# Changes to a nanobody designed against NifX

The target was the nitrogen fixation protein NifX from Nostocales.

Target sequence: MKVAFTTSDGTHIDTHFGVAKEIDVYEVTKDGFNFVETLTFEGDLEEATHEDKITPKMEAILDCKIVYVKAIGKPVGNKLIKQGITLVRAQEYDKIPDILHVLVQSLNGDAPPLLRKALSEENKELVYAYDEE

Starting nanobody, numbered sequentially along the chain: QVQLVESGGGLVQAGGSLRLSCAASGSISRILNMGWYRQAPGKQRELVAVIRGTGSTKYADSVEGRSTISSDNAKNTVYLQLSSLKPEDTAVYYCNAFAVVDSSTNKVADYWGQGTQVTVSS

Folding the sequences together gives this model.
């Protein structure tokens, strides 16, 4: 399965989806994880004022099963969920390598309840974004 | 197989400076990022600094303004310059690398060094 992370450093999920300049994509299987690509988004993304800056970003990740973000606006988040994407809000201590290892372990055995929903074929619900709205 | 070798640790007086280096050896196709973490006794390992293969950097707040991370991608080596050292900087410093290790599959792995002790005396 493909998994995407909004990141500025390749290690932490530290950017809001709307202003993310880079999205790292990995392929995760029972045998491990492979780097797919770093998606880049040109222009000044600090002013997410146009739909066309968001739409290309959404289209670039439509083949991902899970997308990790620091934050995301509800309208965009709902569009991603309707496309069958599991959207996860990362915690401050989450590191991309650690998440990838947990996902491999989850494919080989017991997964935490929230990840079990994300790994299901029919996952159509938002995995919980915590407070700090 | 990939190995990370740290060097440059030791005993330093408060207010002093130190340069750590970390060389990655073995079969590496592409470095995605390299970084430095530290762990003081009884504490969890924490970020110090990270650099991407593209040159982008990130620093922990505790070292911002007095640390510089840099890389030599041709040598798969990362450097951490620490200045204005404080006793609170006393820790084991670990090098980390996240890299593509097989160009045909883009298989990725993370590697950790054994750590180098930094001790800052008051």
């Amino acid at each position: 399965m493909k998994v995407a992370f909004t990141t500025s450093d390749g290690t932490h999920i530290d950017t809001h989806f709307g202003v993310a300049k880079e999205i790292d994509v990995y392929e995760v299987t029972k045998d491990g994880f492979n780097f797919v690509e770093t998606l880049t988004f040109e222009g000044d993304l600090e002013e997410a004022t146009h739909e066309d800056k968001i739409t290309p970003k959404m289209e670039a990740i439509l083949d991902c099963k899970i997308v990790y973000v620091k934050a995301i606006g509800k309208p965009v988040g709902n569009k991603l969920i309707k496309q069958g994407i599991t959207l996860v809000r990362a915690q401050e201590y989450d590191k991309i390598p650690d998440i990838l290892h947990v996902l491999v372990q989850s494919l080989n055995g017991d997964a935490p309840p929230l990840l079990r929903k994300a790994l299901s074929e029919e996952n159509k619900e938002l995995v919980y974004a915590y407070d700090e709205e | 197989q990939v190995q990370l070798v740290e060097s440059g640790g030791g005993l330093v007086q408060a207010g002093g400076s130190l340069r750590l280096s970390c060389a990655a050896s073995g079969s590496i196709s592409r470095i995605l990022n390299m970084g430095w973490y530290r762990q003081a006794p009884g504490k969890q390992r924490e970020l110090v600094a990270v650099i991407r293969g593209t040159g982008s950097t990130k620093y922990a707040d505790s070292v911002e303004g007095r640390s510089t991370i840099s890389s030599d991608n041709a040598k798969n080596t990362v450097y951490l310059q620490l200045s204005s050292l404080k006793p609170e900087d006393t820790a084991v410093y670990y090098c980390n690398a996240f890299a593509v290790v097989d160009s045909s599959t883009n298989k990725v792995a993370d590697y950790w060094g054994q750590g180098t002790q930094v001790t800052v005396s008051s």

All structures and effects described here were computed, and none was measured by experiment.

## Round 1: leucine 32 to alanine, valine 50 to isoleucine, aspartate 110 to glutamate

These changes were a large predicted regression from the starting design, which remained the baseline. The variant could not be placed reliably on the target. In the baseline, Leu32 (CDR1) lay against target Phe35, Val50 (CDR2) against target Asp9, and Asp110 (CDR3) hydrogen-bonded to target His101. Alanine may have been too short to reach the ring.

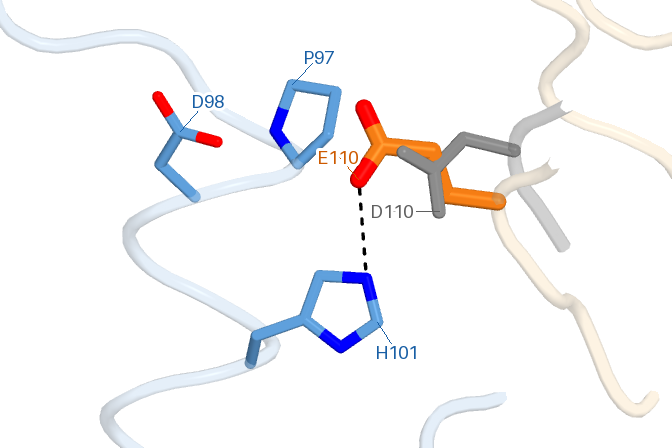
Aspartate 110 to glutamate near target Pro97, Asp98 and His101, with the old side chain gray, the new one orange and the target's residues blue. In every panel, a dashed line is a polar contact in that particular model; the text counts only contacts that most of the models share.

## Round 2: arginine 52 to alanine, phenylalanine 98 to aspartate, aspartate 110 to tyrosine

With these changes, the modelled complex seemed far more loosely bound, and they were dropped. No dependable binding geometry emerged. Alanine could not replace the salt bridges from Arg52 (CDR2) to target Glu22 and Asp24. Phe98 (CDR3) had occupied a largely hydrophobic patch of target Tyr26, Phe33, Pro97 and Leu100, probably a poor place for a charge.

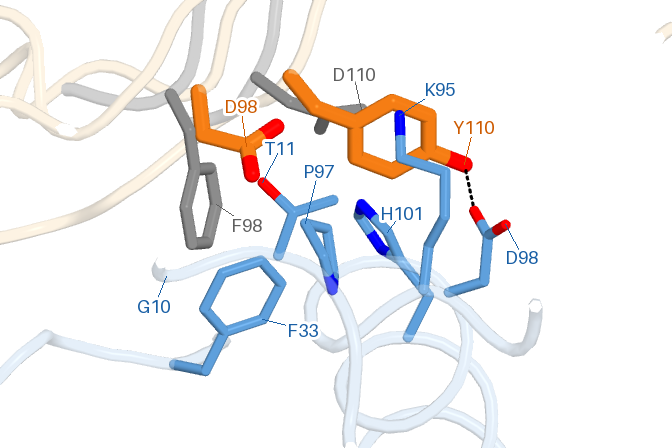
Phenylalanine 98 to aspartate and aspartate 110 to tyrosine, with target Phe33, Pro97 and His101.

## Round 3: lysine 58 to leucine, phenylalanine 98 to leucine, threonine 105 to alanine

After these changes, predicted affinity was far lower, and the baseline stood. Leucine removed the charge with which Lys58 (CDR2) had paired with target Asp9 and Asp14. Thr105 (CDR3) had bonded to target Asn34 through its backbone, which alanine retains. Without a credible modelled complex, the cause stayed unresolved.

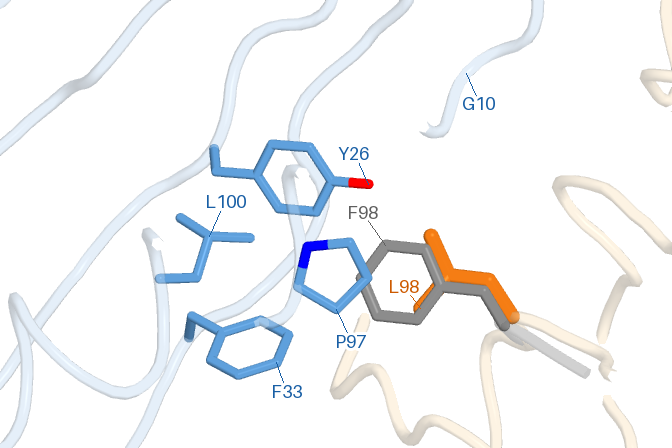
Phenylalanine 98 to leucine, with target Tyr26, Phe33, Pro97 and Leu100.

## Round 4: arginine 52 to lysine, serine 56 to isoleucine, asparagine 106 to tyrosine

When these changes entered the binder, predicted affinity fell steeply, so none was kept. The variant's placement was uncertain. Lysine preserved the charge at 52, and Ser56 (CDR2) had only grazed target Ser8. Asn106 (CDR3) had hydrogen-bonded to the backbone of target Phe35, where a bulky ring may have fitted poorly.

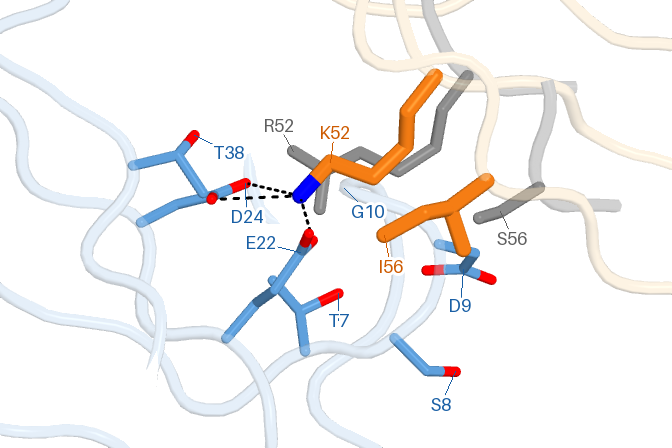
Arginine 52 to lysine and serine 56 to isoleucine, with target Ser8, Glu22 and Asp24.

## Round 5: leucine 32 to phenylalanine, phenylalanine 98 to leucine, asparagine 106 to tyrosine

This variant's computed affinity probably sank far below the baseline, and it was discarded. No convincing complex was found. Binder positions 32 and 106 both bordered target Phe35, so the new rings may have crowded that spot.

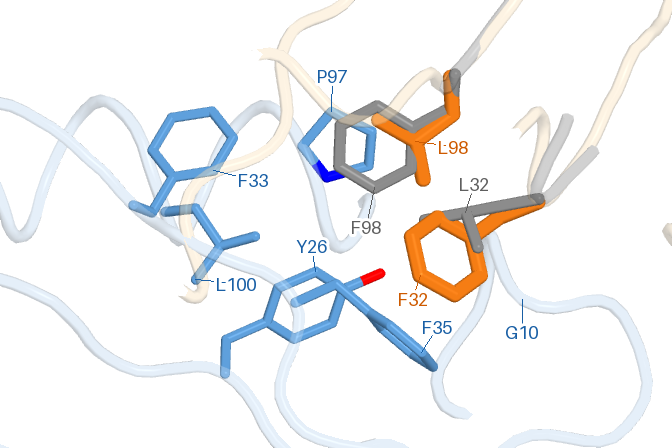
Phenylalanine 98 to leucine and leucine 32 to phenylalanine, overlaid on the earlier pose with target Tyr26, Phe33 and Phe35.

## Round 6: leucine 32 to valine, arginine 52 to asparagine, lysine 58 to arginine

Against the target, this set was a large predicted step back and was not retained. Its orientation remained undefined. Arginine conserved the charge at 58, but neutral asparagine could not form salt bridges with target Glu22 and Asp24, and valine shortened the reach toward target Phe35.

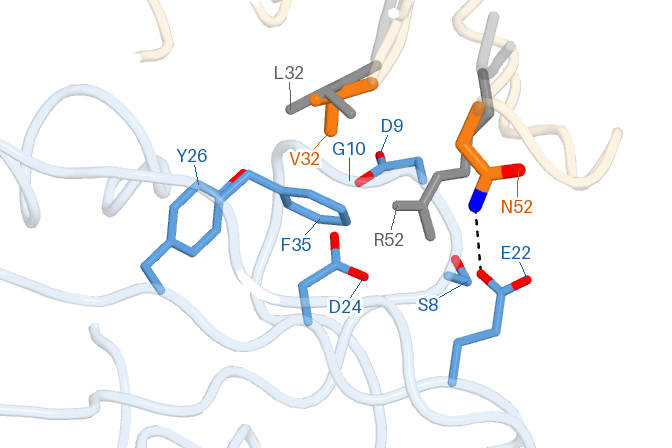
Arginine 52 to asparagine and leucine 32 to valine, with target Glu22, Asp24 and Phe35.

## Round 7: arginine 52 to lysine, phenylalanine 98 to tryptophan, threonine 105 to tyrosine

With these changes, the predicted complex seemed more loosely bound, and the baseline held. Lys52 preserved the salt bridges to target Glu22 and Asp24. Trp98 hydrogen-bonded to target Tyr26 but lost target Leu100, while Tyr105 gave up the backbone bond to target Asn34. Binder Asn106 also lost a bond to target Phe35, suggesting that CDR3 sat less well.

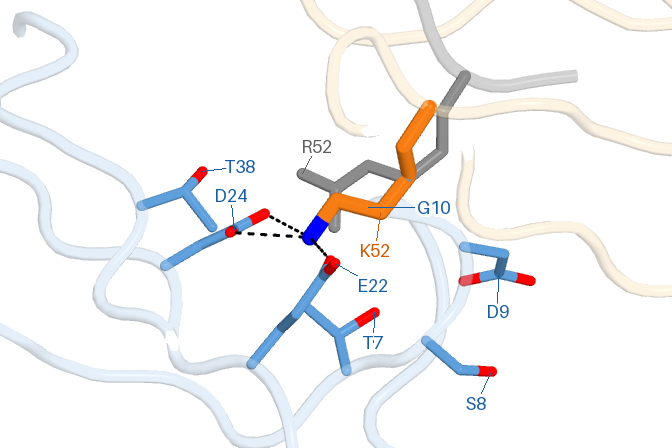
Arginine 52 to lysine, with target Asp9, Glu22 and Asp24.

## Round 8: arginine 52 to histidine, serine 56 to phenylalanine, lysine 58 to serine

After these changes, computed affinity was much lower, and they were abandoned. The variant had no trustworthy position on the target. Histidine is mostly neutral and serine uncharged, so CDR2 probably lost its salt bridges to target Asp9, Asp14, Glu22 and Asp24.

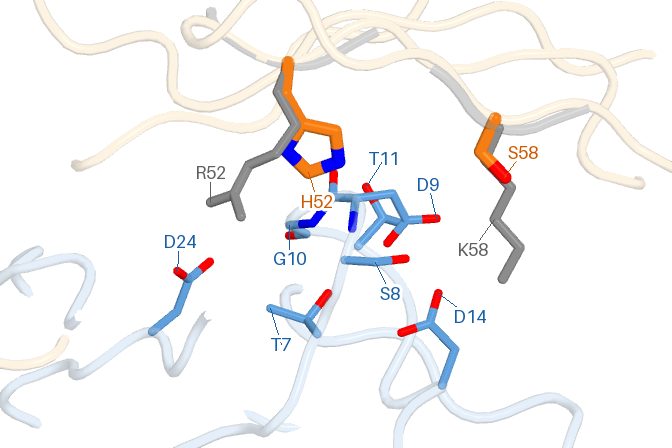
Arginine 52 to histidine and lysine 58 to serine, overlaid on the earlier pose with target Asp9, Asp14 and Asp24.

## Round 9: valine 50 to tyrosine, arginine 52 to tyrosine, phenylalanine 98 to leucine

Introducing these changes made predicted affinity fall sharply, leaving the baseline in place. No reliable arrangement was obtained. Val50 and Arg52 had both rested on target Asp9, and tyrosines there plausibly crowded the loop while removing a complementary charge.

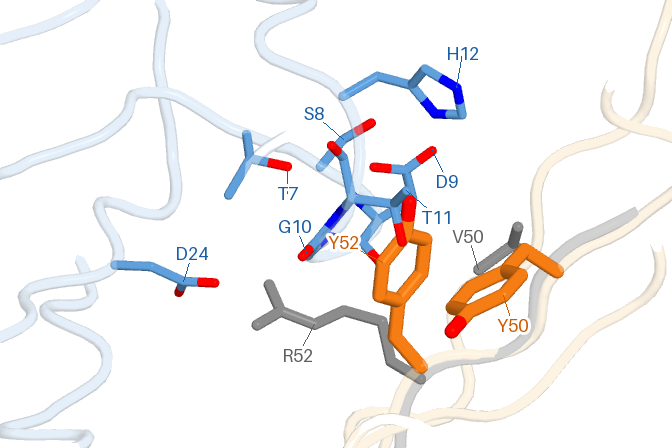
Arginine 52 to tyrosine and valine 50 to tyrosine, overlaid on the earlier pose with target Asp9, His12 and Asp24.

## Round 10: asparagine 33 to leucine, arginine 52 to tyrosine, aspartate 110 to threonine

This variant's predicted affinity probably dropped below the baseline, and it was set aside. The binder adopted a different pose. Tyr52 hydrogen-bonded to target Asp24 and touched target Phe35, but lacked arginine's salt bridges. Leu33 (CDR1) only brushed target Gly10 and Thr11, where asparagine had made hydrogen bonds, and Thr110 lost target Pro97 and His101.

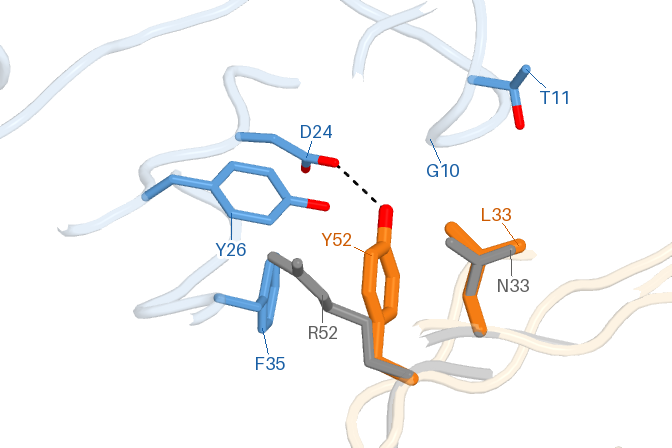
Arginine 52 to tyrosine and asparagine 33 to leucine, with the old binder overlaid on the new pose beside target Gly10, Thr11 and Asp24.

## Round 11: asparagine 33 to isoleucine, phenylalanine 98 to leucine, threonine 105 to serine

These changes marked a large predicted decline from the baseline and were rejected. The variant could not be positioned with confidence. Isoleucine's side chain could not hydrogen-bond to target Gly10 or Thr11, and leucine offered the hydrophobic patch less surface, but neither difference clearly explained the result.

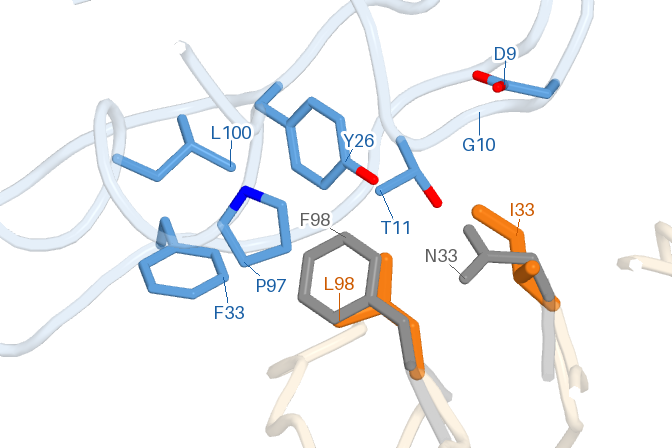
Phenylalanine 98 to leucine and asparagine 33 to isoleucine, with target Gly10, Thr11, Tyr26 and Phe33.

## Round 12: asparagine 33 to valine, serine 104 to arginine, lysine 107 to leucine

With these changes, the modelled complex seemed more tightly bound, and the variant became the baseline. Val33 traded asparagine's hydrogen bonds for packing against target Gly10, perhaps fitting where the larger leucine and isoleucine had not. In CDR3, Arg104 made no lasting contact, and Leu107, like lysine, only skimmed target Phe33 and Asn34. Binder Asn106 gained packing on target Phe35, while Asp110 lost its bond to target His101. No single change could be credited.

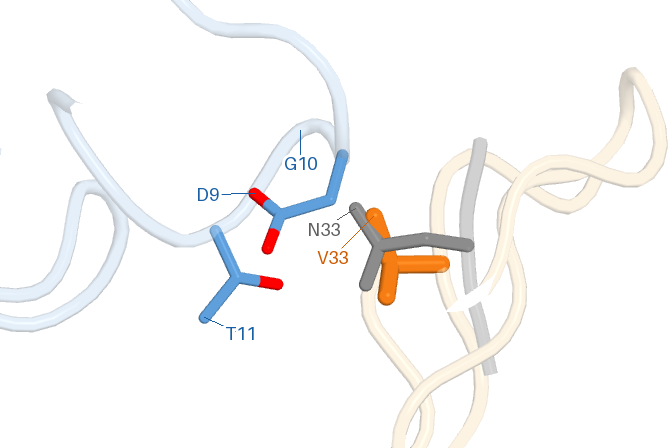
Asparagine 33 to valine, with target Asp9, Gly10 and Thr11.

## Round 13: leucine 32 to histidine, threonine 105 to isoleucine, valine 108 to isoleucine

After these changes, predicted affinity was about the same, so the baseline was kept. His32 stayed against target Phe35 and added hydrogen bonds to target Asp24 and Tyr26. Ile105 preserved the backbone bond to target Asn34. Ile108 (CDR3) reached target Tyr26 but lost valine's backbone pairing with target Phe33, possibly cancelling the gains.

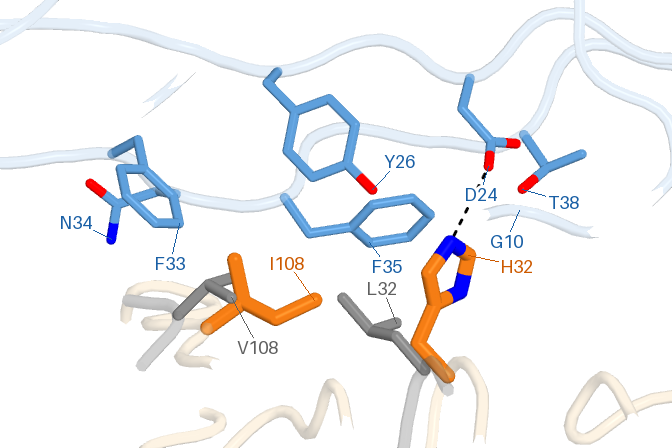
Valine 108 to isoleucine and leucine 32 to histidine, with target Asp24, Tyr26, Phe33 and Phe35.

## Round 14: lysine 58 to tyrosine, valine 100 to isoleucine, aspartate 110 to glutamate

When these changes were made, predicted affinity rose, and all were carried into a new baseline. Tyr58 still lay against target Asp9 and His12, without lysine's salt bridge to target Asp14. Ile100 (CDR3) packed against target Phe35, which valine had scarcely reached. The longer Glu110 restored the hydrogen bond to target His101, despite approaching the like-charged target Asp98. Binder Arg52 exchanged its salt bridge to target Glu22 for a hydrogen bond to target Thr38. The added reach at 100 and 110 may have outweighed the lost charge pairs.

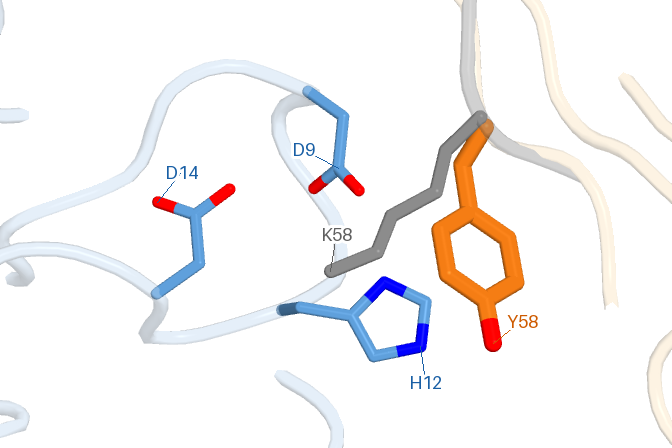
Lysine 58 to tyrosine, with target Asp9, His12 and Asp14.

## Round 15: arginine 52 to tyrosine, phenylalanine 98 to leucine, isoleucine 100 to tyrosine

This variant's computed affinity probably fell far below the baseline, and it went no further. No well-defined complex resulted. Tyrosine at 52 removed the charge facing target Asp24, and tyrosine at 100 may have been too large beside target Phe35.

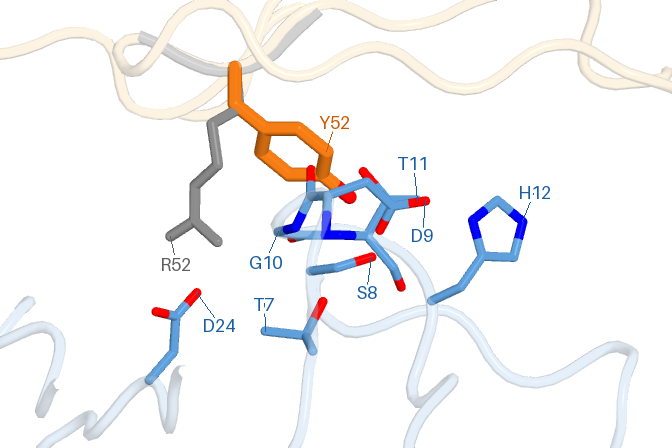
Arginine 52 to tyrosine, overlaid on the earlier pose with target Asp9, His12 and Asp24.

## Round 16: leucine 32 to isoleucine, isoleucine 100 to threonine, valine 108 to methionine

Relative to the baseline, these changes were a large predicted regression and were dropped. Ile32 maintained contact with target Phe35, but the smaller, polar Thr100 lost it. Met108 reached target Tyr26 and forfeited the backbone pairing with target Phe33. New salt bridges, from binder Arg52 to target Glu22 and binder Glu110 to target Lys95, apparently did not compensate.

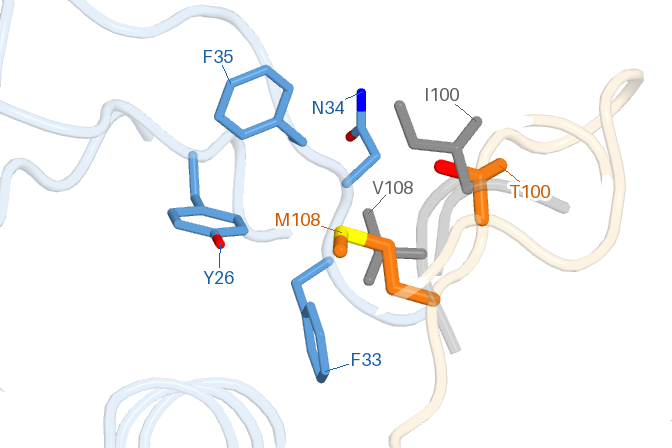
Valine 108 to methionine and isoleucine 100 to threonine, with target Tyr26, Phe33, Asn34 and Phe35.

## Round 17: arginine 30 to lysine, glycine 53 to histidine, phenylalanine 98 to leucine

With these changes, the predicted complex seemed about as tightly bound, and the baseline stayed. Lys30 (CDR1) lost arginine's marginal contact with target Phe35. Leu98 retained only target Pro97 from the hydrophobic patch. His53 (CDR2) met target Phe35 and hydrogen-bonded to target Thr38, contacts that glycine had lacked and that may have offset the loss.

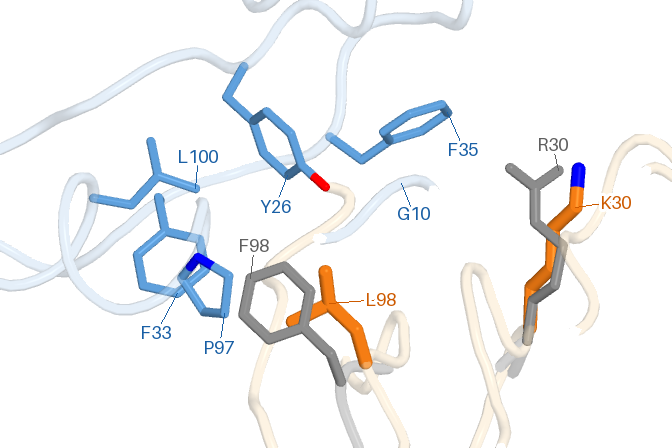
Phenylalanine 98 to leucine and arginine 30 to lysine, with target Tyr26, Phe33, Phe35 and Pro97.

## Round 18: threonine 57 to isoleucine, phenylalanine 98 to leucine, alanine 99 to isoleucine

After these changes, computed affinity was essentially unchanged, and they were not adopted. Ile57 (CDR2) lost threonine's faint contact with target Asp9, and position 99 (CDR3) remained unengaged. Leu98 again touched only target Pro97. As in round 17, binder Val33 gained target Thr11 and Arg52 regained target Glu22. Leucine at 98 thus appeared tolerable on this baseline, so it could not simply be blamed for earlier losses.

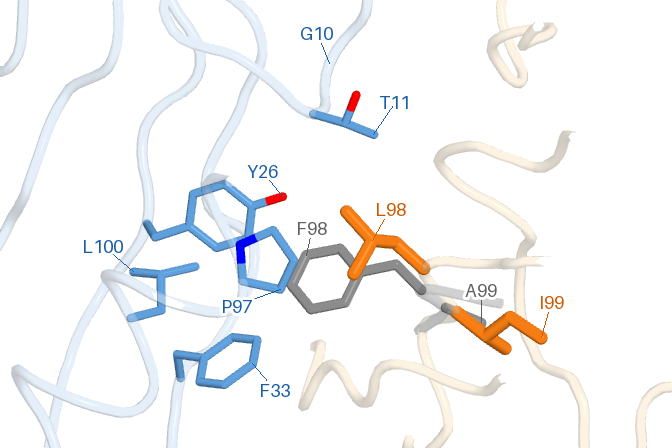
Phenylalanine 98 to leucine and alanine 99 to isoleucine, with target Tyr26, Phe33, Pro97 and Leu100.

## Final design and the target's preferences

The best design came from round 14, with a confidently modelled interface and far stronger predicted binding than the start. It carried Val33, Arg104 and Leu107 from round 12, together with Tyr58, Ile100 and Glu110.

Final sequence: QVQLVESGGGLVQAGGSLRLSCAASGSISRILVMGWYRQAPGKQRELVAVIRGTGSTYYADSVEGRSTISSDNAKNTVYLQLSSLKPEDTAVYYCNAFAIVDSRTNLVAEYWGQGTQVTVSS

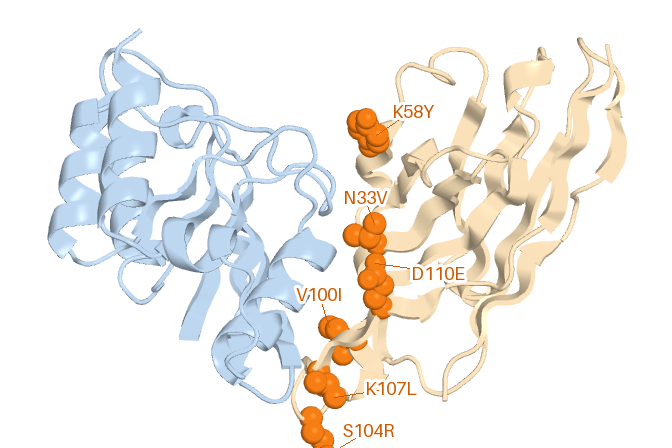
The final complex, with the target pale blue, the binder pale orange and side chains differing from the start as orange spheres.

Because changes always came in groups, the preferences at single positions were inferences. The predictions favored a CDR3 whose Thr105, Asn106 and Val108 made backbone hydrogen bonds along the target strand from Phe33 to Phe35, with medium-sized hydrophobic side chains, Leu32 and Ile100, against target Phe35. Binder Phe98 covered the patch of target Tyr26, Phe33, Pro97 and Leu100 most fully, although leucine could be tolerated.

At the target's acidic site, the predictions favored Arg52 facing Asp24. Around the target loop from Asp9 to His12, they favored compact valines at binder positions 33 and 50 and tyrosine at 58, where a charge was dispensable. Glutamate at 110 reached target His101.

The predictions argued against replacing Arg52, placing a charge at 98, putting tyrosine at 50, 100 or 106, or shrinking the side chains that met target Phe35. Larger residues at 108 added packing at the expense of backbone pairing and came with no predicted gain.